The target is the ribonuclease VapC from the Terrabacteria group, possibly a single domain of that protein. Its site is a largely helical surface where hydrophobic side chains lie among acidic and basic ones.

Target sequence: MKGLLDTSVFVAREQERPLGALPEDNAVSVITVGELRLGVLMSDDPDDRARRLATVTDVEREFEVIPIDERVVREFARLVAAARRAGRRPATTDALIAATAAAHGLTIYTQNAGFRLFASIDVVIV

Starting 83-residue minibinder: SEGNDESFQARKKKILKRLKKLLKRLKKRLKNQNDPDEPGEGIALAFLIKWTKKMLKAVKRGADEEQLEEIEEIVDAFEDVLQ

Predicted complex (target, then binder):
Amino acid sequence: MKGLLDTSVFVAREQERPLGALPEDNAVSVITVGELRLGVLMSDDPDDRARRLATVTDVEREFEVIPIDERVVREFARLVAAARRAGRRPATTDALIAATAAAHGLTIYTQNAGFRLFASIDVVIV
Amino acid sequence: SEGNDESFQARKKKILKRLKKLLKRLKKRLKNQNDPDEPGEGIALAFLIKWTKKMLKAVKRGADEEQLEEIEEIVDAFEDVLQ
Repeated sequence: MKGLLDTSVFVAREQERPLGALPEDNAVSVITVGELRLGVLMSDDPDDRARRLATVTDVEREFEVIPIDERVVREFARLVAAARRAGRRPATTDALIAATAAAHGLTIYTQNAGFRLFASIDVVIV
Repeated sequence: SEGNDESFQARKKKILKRLKKLLKRLKKRLKNQNDPDEPGEGIALAFLIKWTKKMLKAVKRGADEEQLEEIEEIVDAFEDVLQ
């Protein structure tokens, strides 16, 4: 089983917070890489900034980074339409990450329970 | 048939107008974004803008009926982001 790890997993590891079991084979969305890089740019403390830079550098080295391509955009449209019909309005970043998982048949591993909004996506809270 | 061609051209004209309006709205949201509950919104909006530009180019270059239907569904979803 291949997992899609979202940003919360890497933040937890960086902060040495507990995480549940992760699968052996994992990928990340380009959205997660972007969020981690934003965290570097927003850090005022040089030690925190260096730590965050090390995190995103390791992520880019260790994991497949899945882009937002045509398949992902089609899944995004489907998931947003389904959420709309259910009266829900997901965060745009979460919807793009969920769409990446759907397009590639991946299970989302996350500390963000908000991903359970997407009924058609397998989500494991870690 | 001419009826189908006129309906298709009208559909194409409508989606071009929607795409141009959508692009302006997304750029405005990106410029003004300040949602503390979604700190990565700007990153997401940048990707939506990129894809809106791609769809606009595709319609201008002569997207067929199936492609227009797909584009309309994607535009619906992108418009929902802005609501």

All structures and outcomes here are computer predictions, untested by experiment. The binder meets the site mainly through its second and third helices. Each step modifies the template, meaning the best design so far.

Step 1. With p.Glu38Gln and p.Ile43Val included, the binder is predicted to underperform the template. In helix 2, Glu38 touches target Ala91 and hydrogen-bonds to the backbone of Thr92 and Thr93, whereas Gln38 finds no lasting partner. The shorter Val43 keeps target Gly34 and Leu38 but loses Glu35. Either loss could be responsible, and both substitutions are dropped.

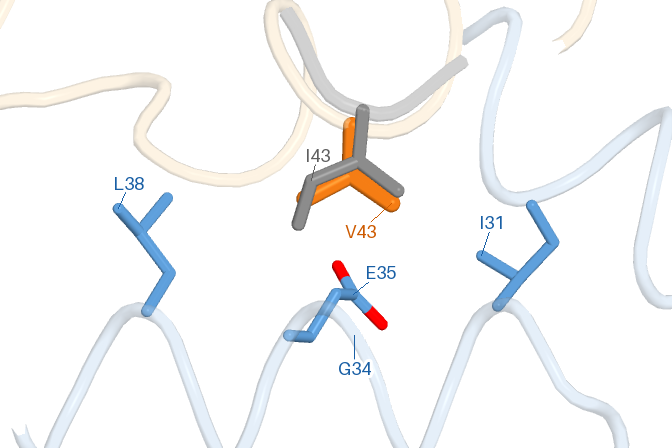
Binder p.Ile43Val beside target Gly34, Glu35 and Leu38, with the old side chain gray, the new one orange and target residues blue. Dashes in these pictures mark polar contacts in a single prediction; the description keeps to bonds found in a majority of the models.

Step 2. For this binder, p.Ile74Leu with p.Ala77Val severely hinders predicted binding. In helix 3, Ile74 rests on target Val73, and Ala77 fits against target Phe76, Ala77 and Val80. Valine may crowd that spot, but the variant cannot be placed reliably, so the cause is uncertain. The template stays.

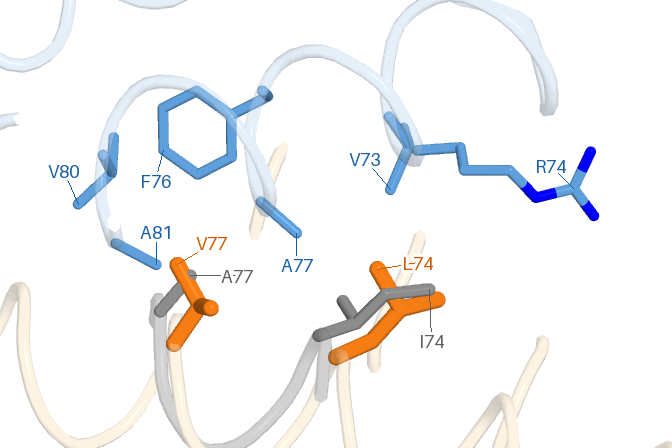
Binder p.Ile74Leu and p.Ala77Val near target Val73, Phe76, Ala77 and Val80.

Step 3. The p.Glu73Asp variant looks neither better nor worse than the template in the model. Either acid at this helix 3 position only grazes target Ala77, so shortening it probably has little to disturb. It is not kept.

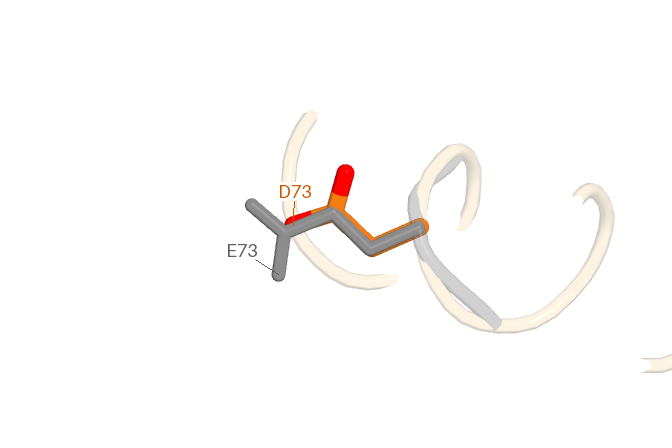
Binder p.Glu73Asp, with no target residue near enough to draw.

Step 4. Computationally, the binder carrying p.Asp80Ala binds comparably to the template. Asp80, late in helix 3, forms a salt bridge with target Arg84. Alanine gives that up but still touches the arginine, which gains a hydrogen bond from binder Gln83, while binder Ala77 loses target Phe76. The bridge appears dispensable, and the template is unchanged.

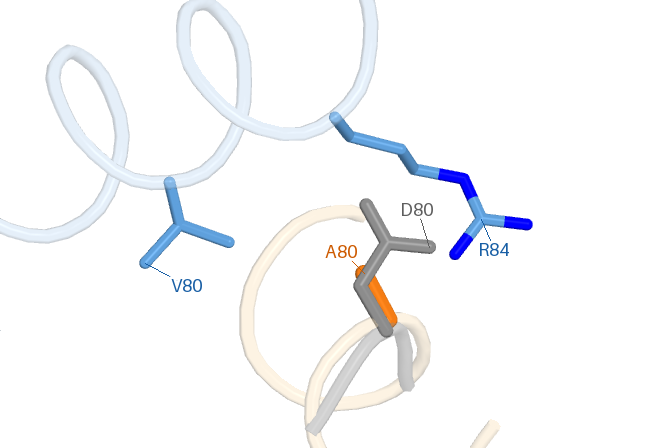
Binder p.Asp80Ala beside target Val80 and Arg84.

Step 5. Predicted binding under p.Glu41Asn and p.Asp80Gln is badly impaired. Helix 2 position 41 brushes target Thr93 before, and Thr92 as well afterward. Gln80 touches target Arg84 without a salt bridge, but so did the harmless alanine. Helix 2 also loosens: Glu38 loses target Ala91 and its bond to Thr92, and Ile43 loses target Glu35. That may matter more, though neither substitution can be singled out. Both are discarded.

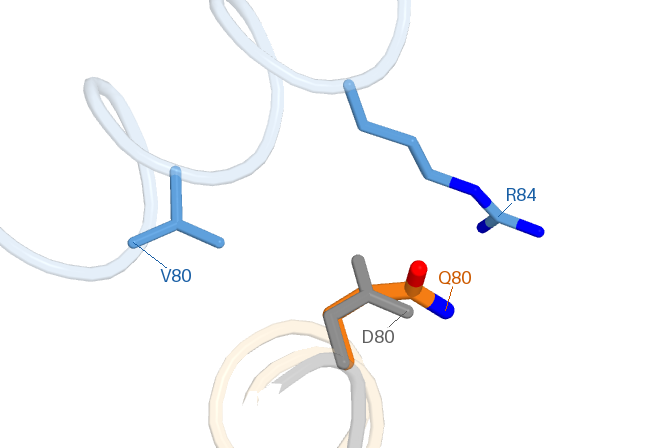
Binder p.Asp80Gln beside target Val80 and Arg84.

Step 6. Against the target, the p.Met55Leu variant is predicted to perform better than the template. Neither side chain at this helix 2 position touches the target consistently, so the contacts offer no explanation. Leucine might steady the binder's own fold. This variant becomes the template.

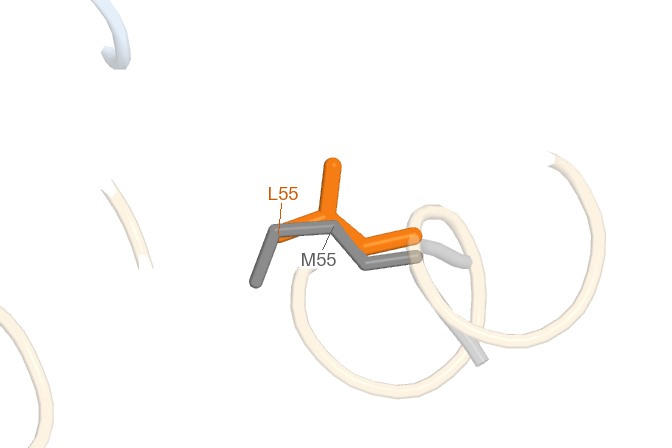
Binder p.Met55Leu, with no target residue in drawing range.

Step 7. With p.Pro39Ala and p.Gly40Lys included, the binder is expected to outbind the template. Near the start of helix 2, Pro39 and Gly40 only skim the target. Ala39 now sits against target Leu38, Lys40 forms a salt bridge with target Glu35, and binder Pro36 reaches target Met42. Binder Glu38 loses its hold on target Ala91, Thr92 and Thr93, so that hold seems replaceable. Charge pairing and better helix-forming residues could both contribute. The pair is carried forward in the new template.

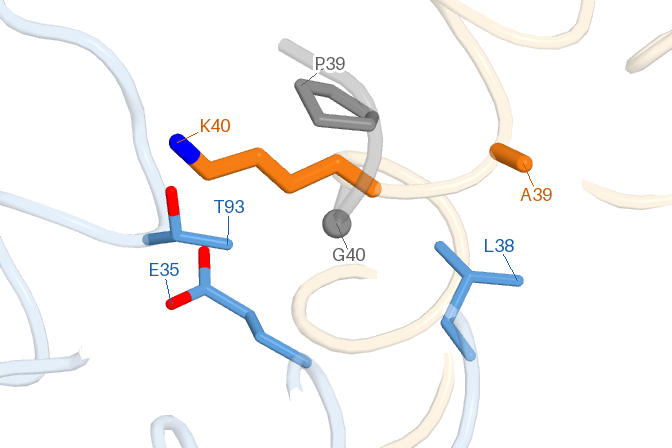
Binder p.Pro39Ala and p.Gly40Lys near target Glu35, Leu38 and Thr93.

Step 8. For this binder, p.Trp51Met greatly hinders modelled binding. Trp51 in helix 2 covers target Asp69, Glu70 and Val73 and hydrogen-bonds to the backbone of Ile68. Methionine retains only Glu70 and Val73, presumably because it lacks both the broad ring and its NH donor. An unfavorable approach between binder Glu70 and target Glu70 also disappears, without rescuing the design. Tryptophan stays.

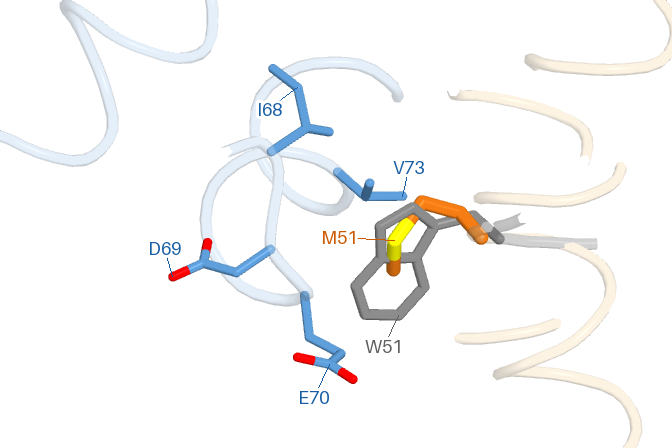
Binder p.Trp51Met among target Ile68, Asp69, Glu70 and Val73.

Step 9. The p.Ile74Met variant looks like a far worse binder than the template in the prediction. Methionine keeps isoleucine's contact with target Val73 and adds Arg74, so lost contacts are not the explanation. Isoleucine's compact, branched shape may simply seat helix 3 better, and it is retained.

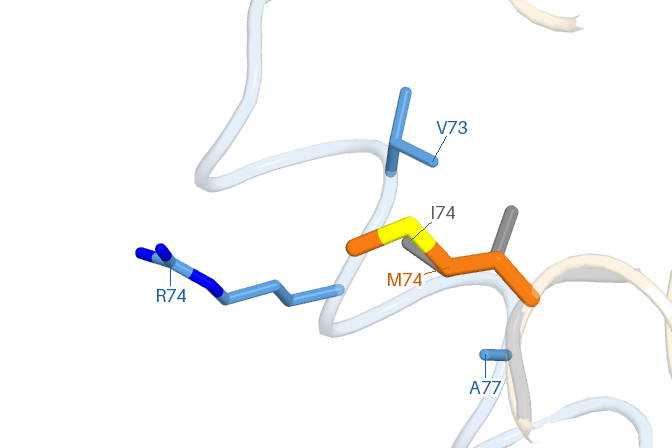
Binder p.Ile74Met near target Val73, Arg74 and Ala77.

Step 10. Computationally, the binder carrying p.Asp80Gly binds unfavorably compared with the template. In this template, Asp80 lies against target Val80 and Arg84, forms salt bridges with Arg84 and Arg89, and makes a backbone hydrogen bond to Arg89. Glycine keeps only the backbone bond, and a new bridge from binder Glu70 to target Arg74 does not compensate. Lost packing or a floppier helix could explain the decline. Glycine is not adopted.

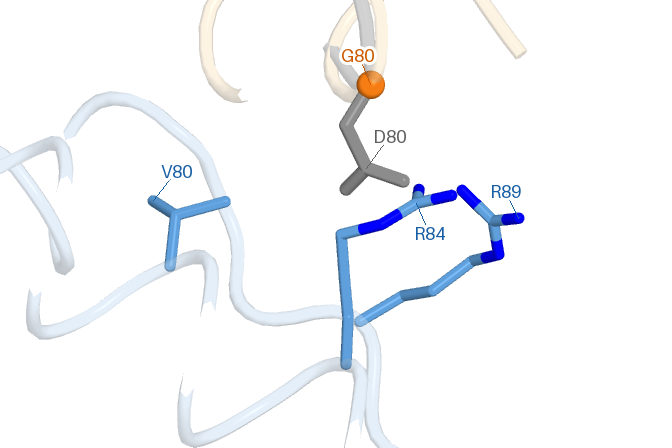
Binder p.Asp80Gly near target Val80, Arg84 and Arg89.

Step 11. Predicted binding under p.Asp80Ala, now on the updated template, is preserved. Of aspartate's contacts, alanine keeps only the packing on target Arg84, while binder Val81 picks up target Phe76. Alanine and glycine both forfeit the salt bridges, so glycine's problem is more likely its missing side chain or its flexibility. The template keeps Asp80.

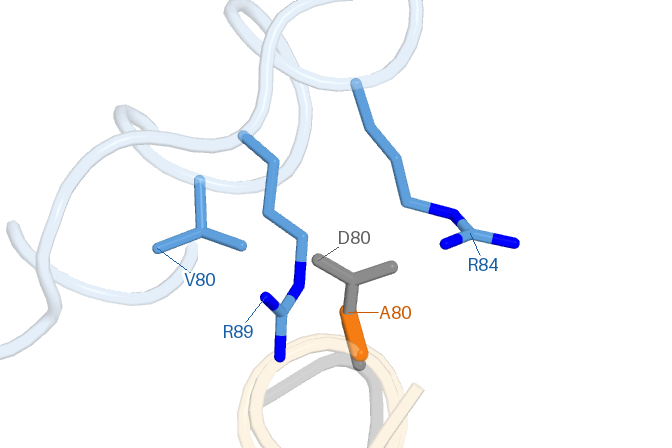
Binder p.Asp80Ala near target Val80, Arg84 and Arg89.

Step 12. Against the target, the variant with p.Ile43Leu and p.Ala63Ile is predicted to perform much worse than the template. Leu43 keeps target Gly34, Glu35 and Leu38 and adds Ile31, but binder Ala44 loses target Thr93. Loop position 63 stays clear of the target either way. Leucine may shift helix 2, or the bulkier loop residue may strain the fold. Neither is kept.

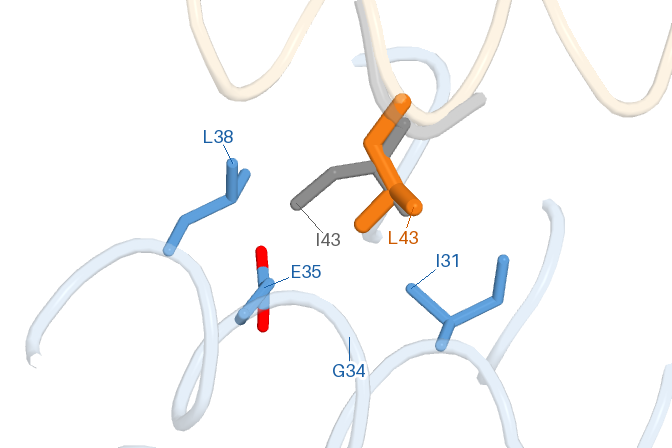
Binder p.Ile43Leu against target Ile31, Gly34, Glu35 and Leu38.

Step 13. With p.Ile43Ser and p.Phe47Val included, the binder is expected to fall far short of the template. Ser43 touches only target Gly34. Phe47, in helix 2, spans target Val30, Ile31 and Ile68, while valine reaches only Ile68. Binder Leu48 also loses target Phe76, although binder Val81 gains target Phe76 and Val80. Shrinking both side chains probably leaves hydrophobic surface poorly covered, and the pair is rejected.

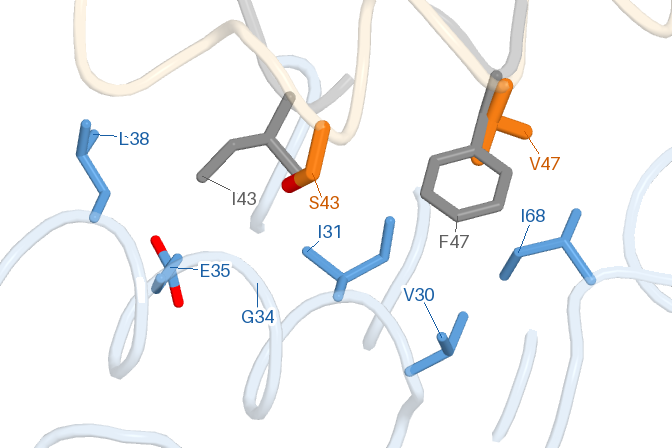
Binder p.Ile43Ser and p.Phe47Val near target Val30, Ile31, Gly34, Leu38 and Ile68.

Step 14. For this binder, p.Ile74Phe with p.Val81Ile strongly hinders predicted binding. The original helix 3 residues touch target Val73 and Thr92, respectively. With both enlarged, the model finds no dependable binding arrangement, so crowding is only a guess. The template stands.

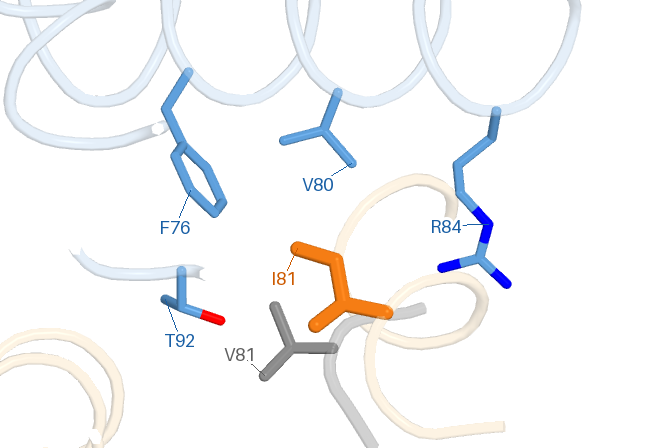
Binder p.Val81Ile near target Phe76, Val80, Arg84 and Thr92.

Step 15. The p.Gln83Asp variant looks about equal to the template in the model. The binder's C-terminal residue trades a backbone hydrogen bond to target Arg89 for a salt bridge with Arg84. These exposed interactions may be of similar value, and Gln83 remains.

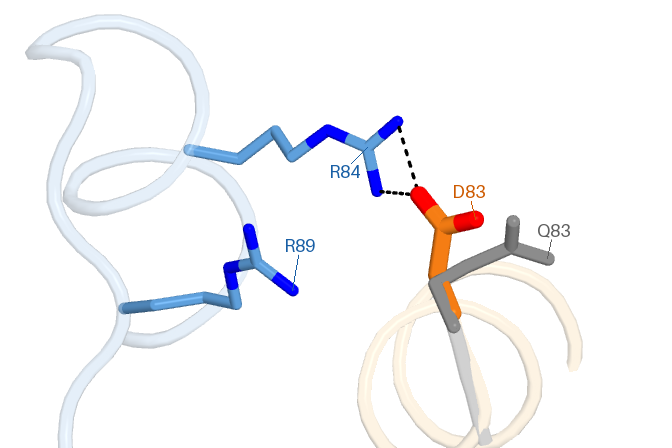
Binder p.Gln83Asp near target Arg84 and Arg89.

Step 16. Computationally, the binder carrying p.Trp51Met and p.Asp80Ala binds very unfavorably compared with the template. Met51 again loses target Ile68 and Asp69, and Ala80 touches only target Arg84. Tested alone, the alanine is neutral and the methionine damaging, which points to the missing tryptophan. Neither is adopted.

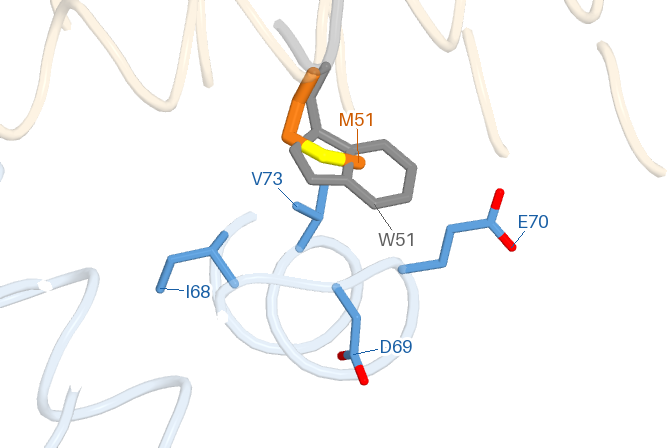
Binder p.Trp51Met beside target Ile68, Asp69, Glu70 and Val73.

Step 17. Predicted binding under p.Ala44Ile is severely impaired. Both residues at this helix 2 position touch target Thr92 and Thr93. With isoleucine, however, binder Phe47 moves from target Val30 and Ile31 to Val73, Phe76 and Leu96, and binder Leu48 loses target Phe76. The extra bulk seems to displace the neighboring hydrophobic packing, so alanine stays.

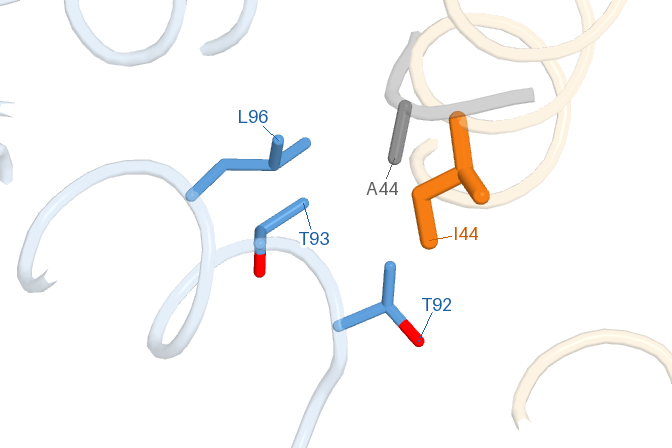
Binder p.Ala44Ile near target Thr92, Thr93 and Leu96.

The best design overall is the template from step 7, carrying p.Pro39Ala, p.Gly40Lys and p.Met55Leu. It is predicted to bind far better than the starting design, with a confidently modelled interface.

Final sequence: SEGNDESFQARKKKILKRLKKLLKRLKKRLKNQNDPDEAKEGIALAFLIKWTKKLLKAVKRGADEEQLEEIEEIVDAFEDVLQ

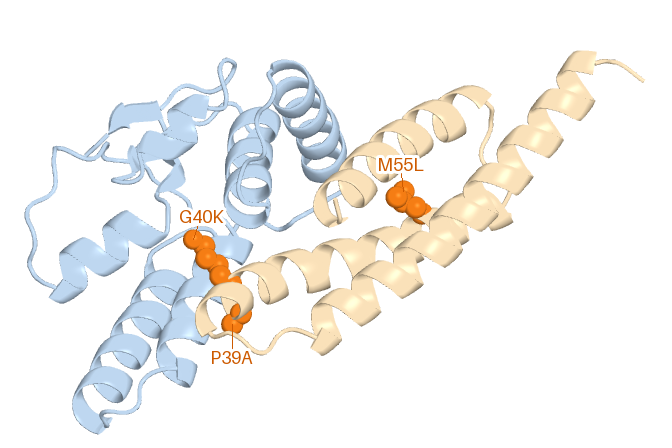
The final complex, with the target pale blue, the binder pale orange and side chains that differ from the start as orange spheres.

For this target, the predictions favor a closely fitted hydrophobic face. On binder helix 2, that means Trp51 with its ring and hydrogen bond to target Ile68, a small Ala44 against target Thr92 and Thr93, and Leu48 in contact with target Phe76. Ile43 against target Leu38 and Phe47 over target Val30 and Ile31 also look worth keeping, though they are only changed in pairs. Helix 3 favors Ile74 on target Val73 and probably a small Ala77, with Phe78 and Val81 completing the face.

Around that core, the models favor Ala39 together with a positive Lys40 facing target Glu35, plus Leu55 away from the interface. Salt bridges to target Arg84 and Arg89 appear optional. The predictions argue against glycine at binder position 80, extra bulk at 44, and methionine at 51 or 74, even where a replacement gains contacts.